User: The target is the TolA C-terminal domain-containing cell envelope integrity protein from Pantoea.

Target sequence: MKKTLTFICLILLAGCQTHTKQTPGKALSFPTALEIKNQCESETPQQVGSRELHVWMCQSVTAIESRFFDADKYQGKTCDIVITQPLGMQPTNVNAEGGDPALCTVALEATEQAINSGTFPMRPATLKDKFILHFAPEGG

Starting minibinder, 63 residues: MIKDFFDLPADELEKLEGEEQEFEYKNYSYKAKPIKNEDGEPVLRVDYYTKDKGKITFYLLPN

The two are predicted to dock like this:
């Protein structure tokens, strides 16, 4: 009767799973698109009609403001950002079209970072594809 | 409170130029007002206020 010895190779995968949460004094993370959507939906009343647009405004402001620092430096300044956003897409055109040059630089950066990170919301079908954001920092 | 300005077409918003709707929620509020742009076309101005971060104004084109 038989003798069979079979050696099976041991493959050890060492998963390096280290999480070290250091909380320095600065905000190093931005809210995700899902976090912003959930927050804005929970805070928007269940009113009939334009609820999708109300949520979109909350989402767009939240995404941009999370990336807009040092508002106090721009007290009394304004900037107009013109945005073109096709349905089902992120914005395809973002331009500063008037205001304080320094504020417009940071407002453009905040807006573009929200877009590039995927946190700027998809627009509702009821909103036309071109609109303006007017920045006028309060306290600044 | 009548119809939400966001649901109204351009010809209805034009009749309401200068009227204001306010919306207040837990952490933010906003005011919506039909105005006219430089070309005389109706536009919906929305001043969006957050609790700690100030104001962003939207200028939205009506349907």

How does this design sit on the target?

Expert: The structures and outcomes here are all computed predictions of the interface, not measurements. The binder's fourth strand pairs with a target strand, with backbone hydrogen bonds from T57 to target H134 and from Y59 to target I132. Binder I56, F58 and L60 meet a largely hydrophobic surface, while Y48 rests on target helix residues M57, C58 and V61. The binder's first helix sets F6 against target L53, H54 and M57, and binder Y25, N27 and Y28 cover target E43 to P45.

Each trial edits the template, meaning the best design so far, and is compared with it.

User: Is binding to the target preserved in the variant with G54K and F58Q?

Expert: Yes, predicted binding is essentially preserved. In the fourth strand, F58 lies against target W56, M57, V61 and L133. Glutamine keeps M57 and L133 and adds a hydrogen bond to target S60, which may offset the lost ring. Binder K54 only grazes the target. The template stays.

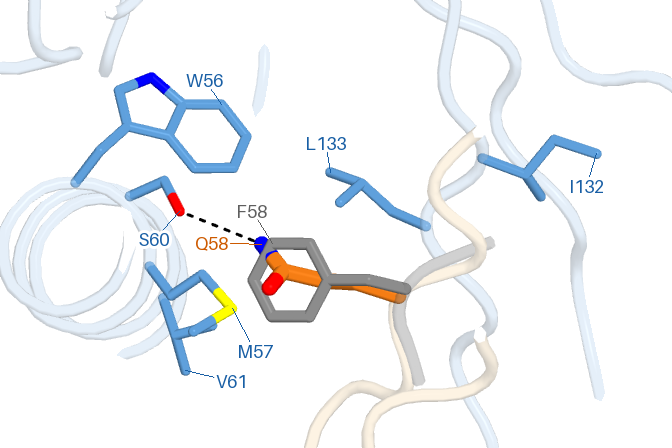
F58Q among target W56, M57, S60 and L133, with the old side chain gray, the new one orange and target residues blue. Each close-up shows one of several predicted models, with close polar atoms joined by dashes; the discussion ignores those that don't recur across predictions.

User: How would you characterise the impact of T57I on the bound state?

Expert: The modelled bound state is about as stable, so the template is unchanged. Threonine and isoleucine both lean on target H134 and form a backbone hydrogen bond with it. Both are beta-branched and suit a strand, which probably makes them interchangeable here.

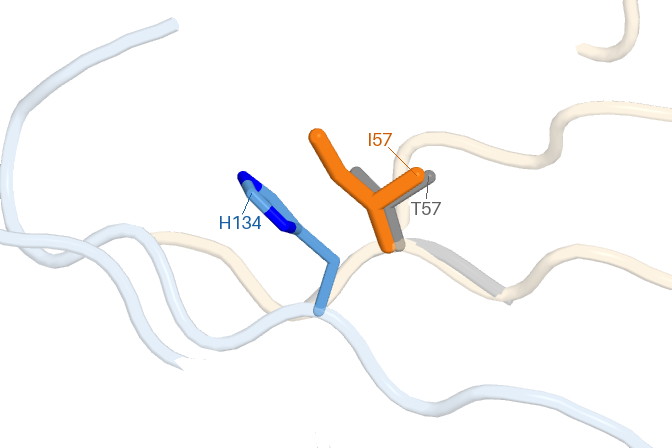
T57I beside target H134.

User: Is binding lost with F6D and F58R?

Expert: Yes, predicted binding declines sharply. Binder F6 and F58 both touch target M57 and its neighbours, but the variant cannot be placed reliably, so its contacts are unknown. Burying charges on that greasy surface is plausibly costly, though the two effects cannot be separated.

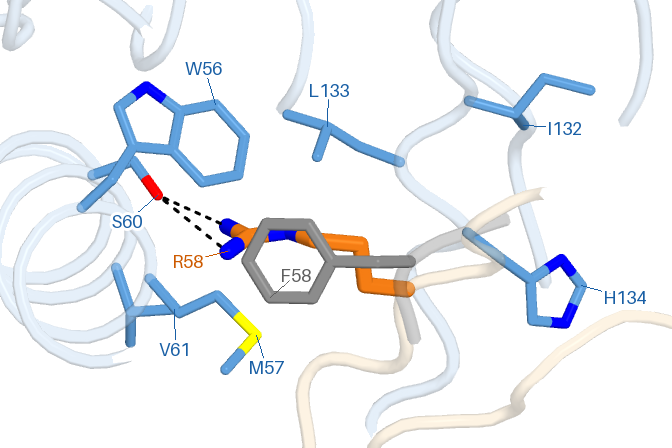
F58R with target W56, M57, V61 and L133.

User: Evaluate G54K with F58H: better binder, worse binder, or equivalent?

Expert: Equivalent in the prediction, and neither edit is kept. Histidine holds a ring against target W56, M57 and L133, trading the V61 contact for a hydrogen bond to S60. As with glutamine, that bond may make a polar residue tolerable. Binder K54 merely brushes the target's tail.

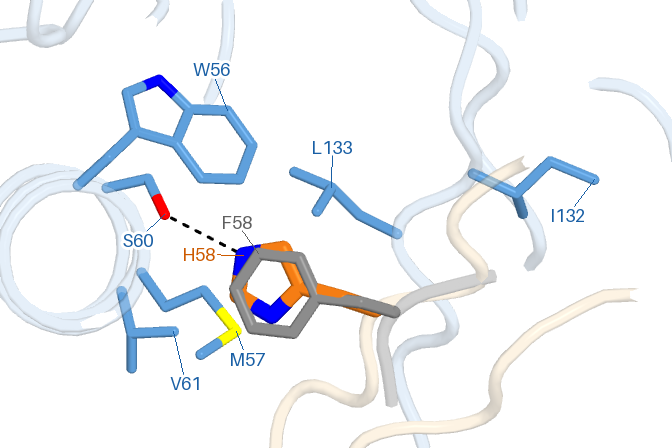
F58H with target W56, M57, S60 and L133.

User: Is Y48W expected to be affinity-enhancing or affinity-reducing?

Expert: Expected to be enhancing, and W48 enters the template. From the third strand, tryptophan meets the same target residues as tyrosine: M57, C58 and V61. Its broader ring probably covers this nonpolar helix face more fully, even though some contacts elsewhere drop away.

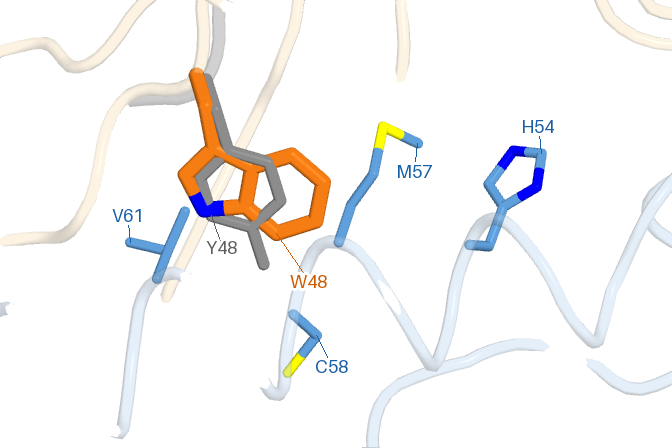
Y48W against target M57, C58 and V61.

User: Is binding preserved when F58Y and L60H are made on that template?

Expert: No, predicted binding is greatly reduced. Tyrosine loses the contact with target V61, histidine leaves target L127 for L53, and the binder shifts position. Both edits bring polar groups to a hydrophobic strand face, a possible cause, but neither is tested alone.

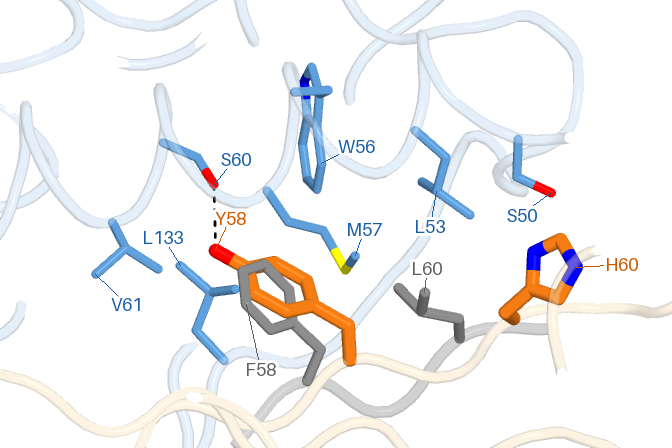
F58Y and L60H with target L53, W56, M57 and L133.

User: What does F58W do to the bound state?

Expert: It is predicted to be strongly destabilised. Tryptophan retains the phenylalanine's partners and also reaches target S60 and F131, so the contacts alone don't explain the drop. The larger ring may crowd the space between the target's helix and strand.

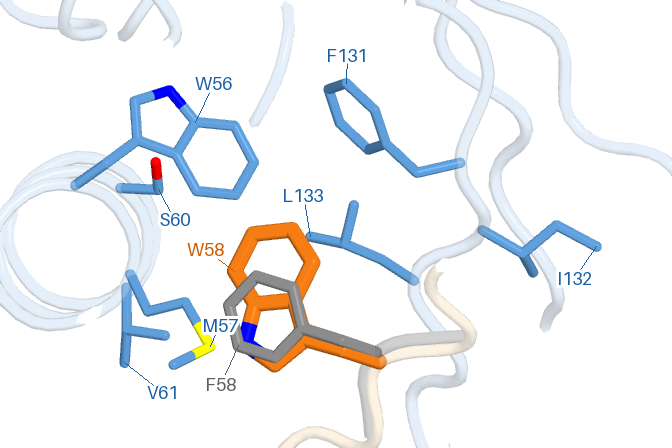
F58W among target W56, M57, S60, F131 and L133.

User: Is binding lost with Y28F?

Expert: Yes, computed binding declines. This second-strand ring still touches target E43 and C58, but without the hydroxyl its hydrogen bond to target T44 disappears. Since the hydroxyl is the only chemical difference, that bond probably matters.

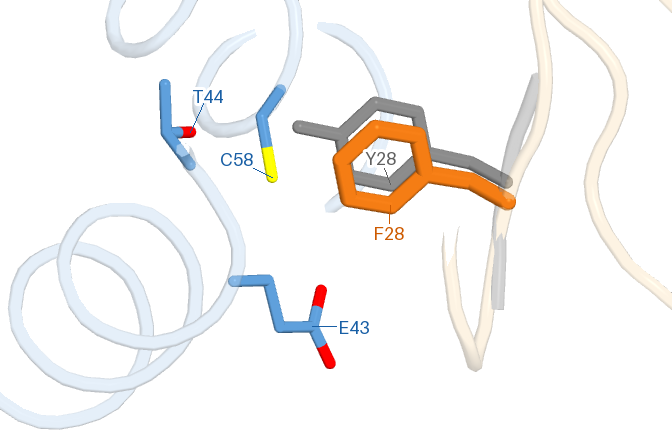
Y28F beside target E43, T44 and C58.

User: Does I56W make a better, worse or equivalent binder?

Expert: A much worse binder, by prediction. In the template, this fourth-strand isoleucine touches target E65 and F135. Tryptophan adds V61, I64 and a hydrogen bond to E65, while binder Y28 loses target C58. Those gains don't account for the outcome; perhaps the bulk disturbs how the sheet settles.

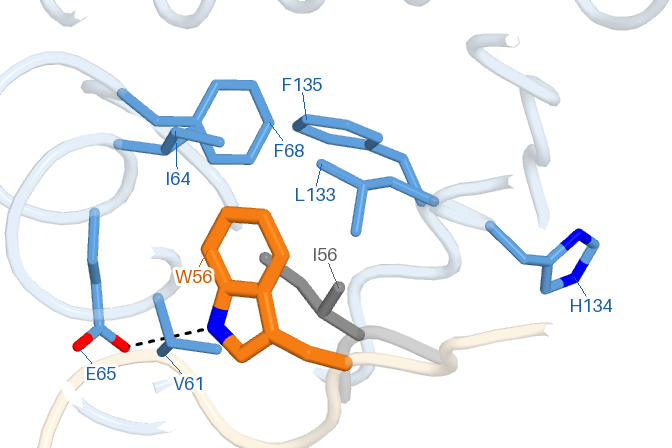
I56W with target V61, I64, E65 and F135.

User: Are L61Q and P62K together expected to enhance or reduce affinity?

Expert: They are expected to enhance it, and both join W48 in the template. In the binder's terminal loop, Q61 keeps leucine's contact with target K128 and adds a backbone hydrogen bond to it. Binder K62, like the proline, only skims the target. Nearby, F58 gains target S60 and L60 gains target W56. Removing proline may free the backbone to fit better, but the credit belongs to the pair.

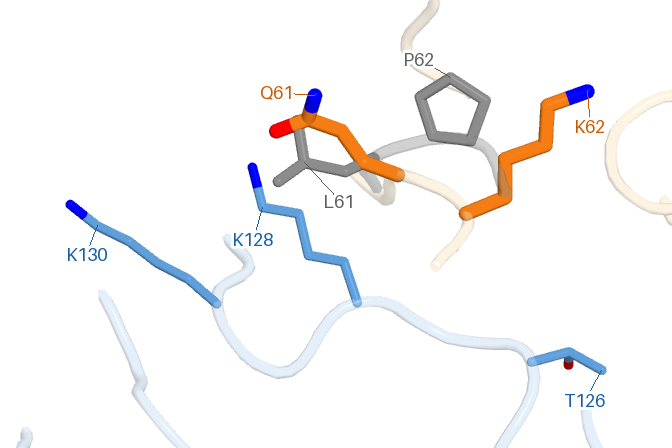
L61Q and P62K near target T126, K128 and K130.

User: Is binding preserved in the T57N variant?

Expert: Yes, essentially preserved in the model, and T57 stays. Asparagine maintains the strand pairing and contact with target H134, adding a side-chain hydrogen bond to that residue's backbone. Such a bond may gain little because it replaces bonds to water.

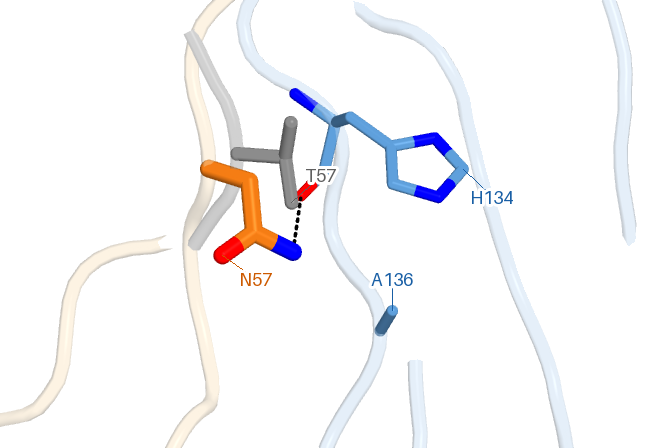
T57N beside target H134 and A136.

User: How does W48L affect the bound state?

Expert: The modelled bound state is destabilised. Leucine still reaches target V61 but gives up M57 and C58. Hydrophobicity alone seems insufficient here: spanning this helix face apparently takes a broad ring.

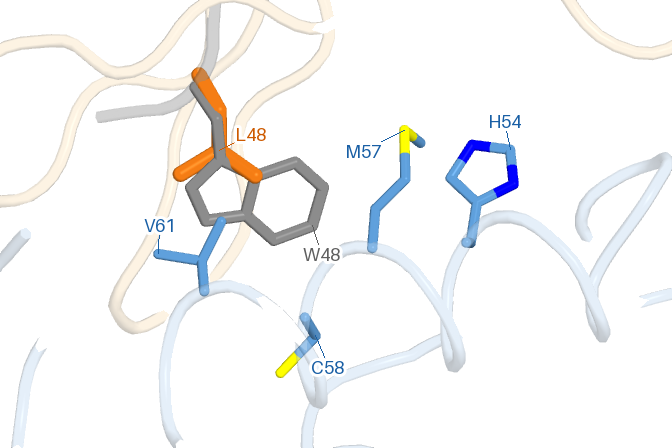
W48L with target M57, C58 and V61.

User: Is binding lost with K53H?

Expert: No, it's predicted to be preserved. At this fourth-strand position, histidine rests on target E65 as lysine does and adds a hydrogen bond to the backbone of target F68. That brings no clear benefit, so the template keeps K53.

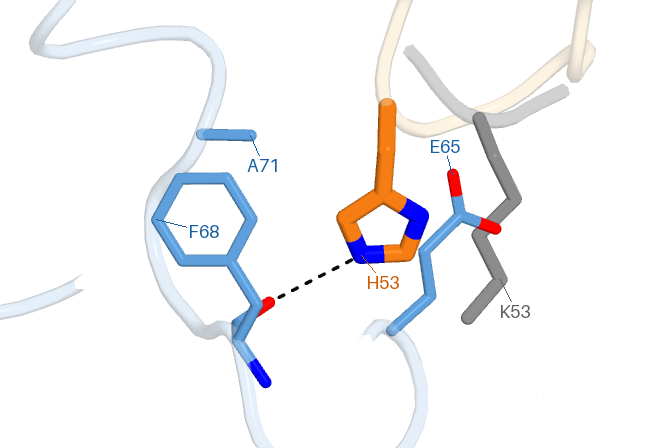
K53H near target E65, F68 and A71.

User: Evaluate F58D with K62E: better, worse, or equivalent?

Expert: Predicted to be far worse. Binder F58 nestles among target W56, M57, S60, V61 and L133, whereas aspartate hardly reaches that surface. Binder position 62 stays peripheral with either charge. Swapping the ring for a short, charged group is the likelier cause, although the trial doesn't isolate it.

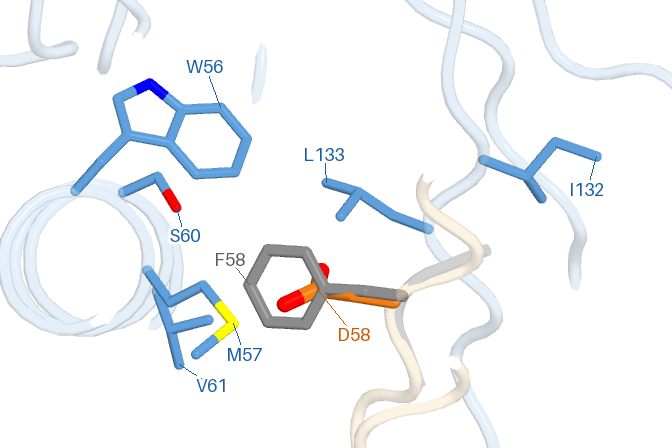
F58D with target W56, M57, V61 and L133.

User: Is F6R with W48Y expected to raise or lower affinity?

Expert: Expected to lower it greatly. In this template, binder F6 lies against target L53, T126 and L127, and arginine finds no lasting partner. Tyrosine still covers target M57, C58 and V61, but undoes an earlier gain. Losing the helix's hydrophobic anchor probably compounds that reversal.

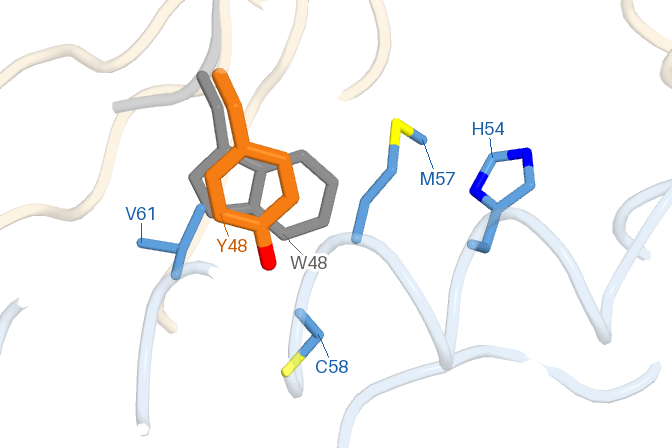
W48Y against target H54, M57, C58 and V61.

User: Is binding preserved when W48Y is paired with Y25F?

Expert: Yes, predicted binding is about the same, and the template stands. In the first strand, F25 keeps target P45 but loses E43, while Y48 retains tryptophan's partners. Binder I2 gains backbone hydrogen bonds to target Q47 and G49, and binder D4 bonds to target S50. These may compensate for the smaller ring at binder position 48.

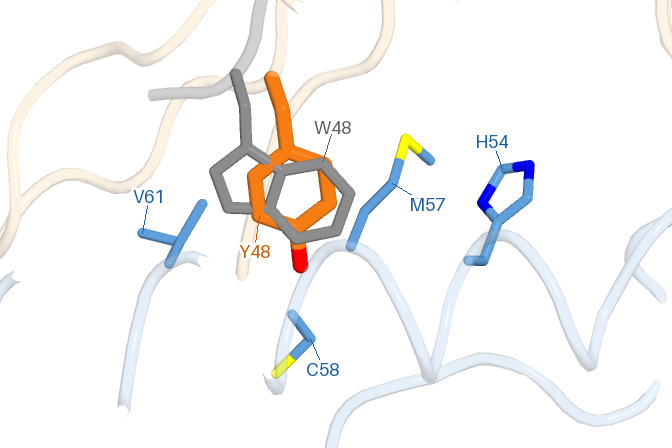
W48Y beside target M57, C58 and V61.

User: How would you characterise the impact of Y25K and K26P on the bound state?

Expert: It is destabilised in the prediction. Binder Y25 lies over target E43 and P45, whereas lysine holds neither, and binder F23 also loses target P45. Binder loop position 26 has no stable contact before or after. The missing ring may be responsible, or proline may distort the loop.

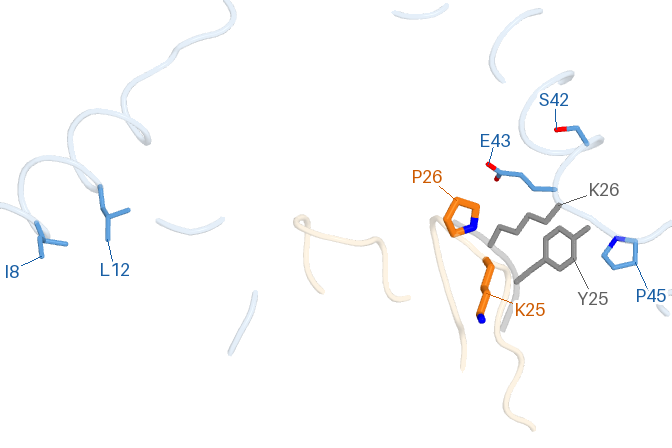
Y25K and K26P with target S42, E43 and P45.

User: Is binding lost with K53R and K55L?

Expert: No, modelled binding is preserved. Arginine trades contact with target E65 for a salt bridge to D72. Leucine gives up lysine's salt bridge to target E138, settles against E65, F68, F135 and P137, and forms a backbone hydrogen bond with A136. These fourth-strand exchanges appear to balance, and neither is carried forward.

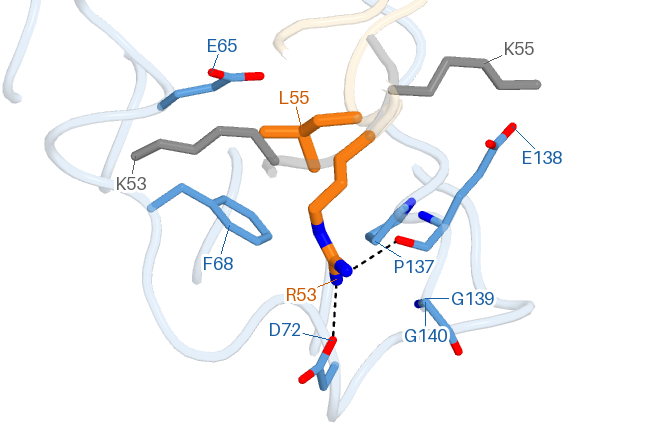
K53R and K55L among target E65, F68, D72, P137 and E138.

User: Evaluate T57W: better binder, worse binder, or equivalent?

Expert: A worse binder, as predicted. Tryptophan keeps threonine's backbone bond and contact with target H134, so the contacts offer no clear reason. Since isoleucine and asparagine are tolerated, size may be the problem.

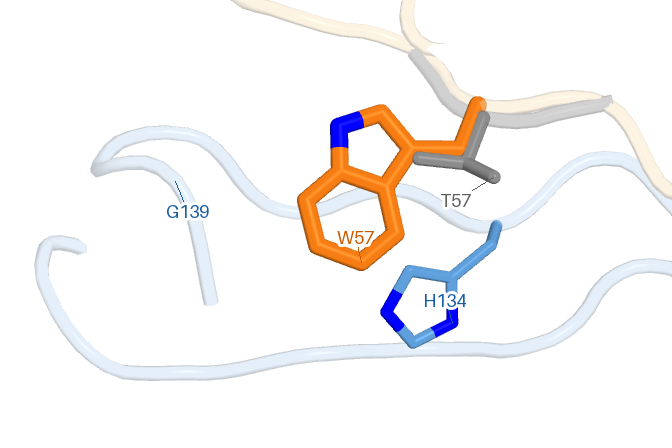
T57W near target H134 and G139.

User: Which design is best overall?

Expert: The template carrying Y48W, L61Q and P62K. It is predicted to bind far better than the starting design, with a confidently modelled interface.

Final sequence: MIKDFFDLPADELEKLEGEEQEFEYKNYSYKAKPIKNEDGEPVLRVDWYTKDKGKITFYLQKN

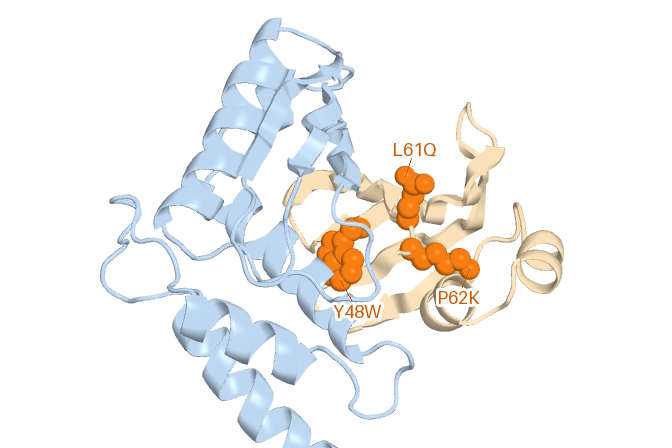
The final complex, with the target pale blue, the binder pale orange and the side chains from Y48W, L61Q and P62K as orange spheres.

User: What does this target want from a binder?

Expert: The predictions favor a strand paired with target I132 and H134, backed by hydrophobic side chains over the helix bearing M57 and V61. Binder position 48 does best with a broad aromatic: tryptophan beats tyrosine in a direct swap, and leucine falls short. Position 58 suits phenylalanine, although glutamine and histidine, which bond to target S60, are tolerated alongside G54K. Isoleucine fits position 56, and a modest side chain suffices at 57.

Around that core, the predictions favor binder Y28 with its hydroxyl directed at target T44. Paired edits also suggest keeping F6, L60 and a ring at 25, and support Q61 with K62, where the binder's backbone bonds to target K128. Binder positions 53 to 55 accept the changes tried without clear gain.

The predictions disfavor tryptophan at binder positions 56, 57 and 58, and every variant with a charge at 6 or 58 fares far worse, as does F58Y with L60H. Extra contacts alone are a poor guide to predicted binding: each side chain's size and polarity need to match the surface it meets.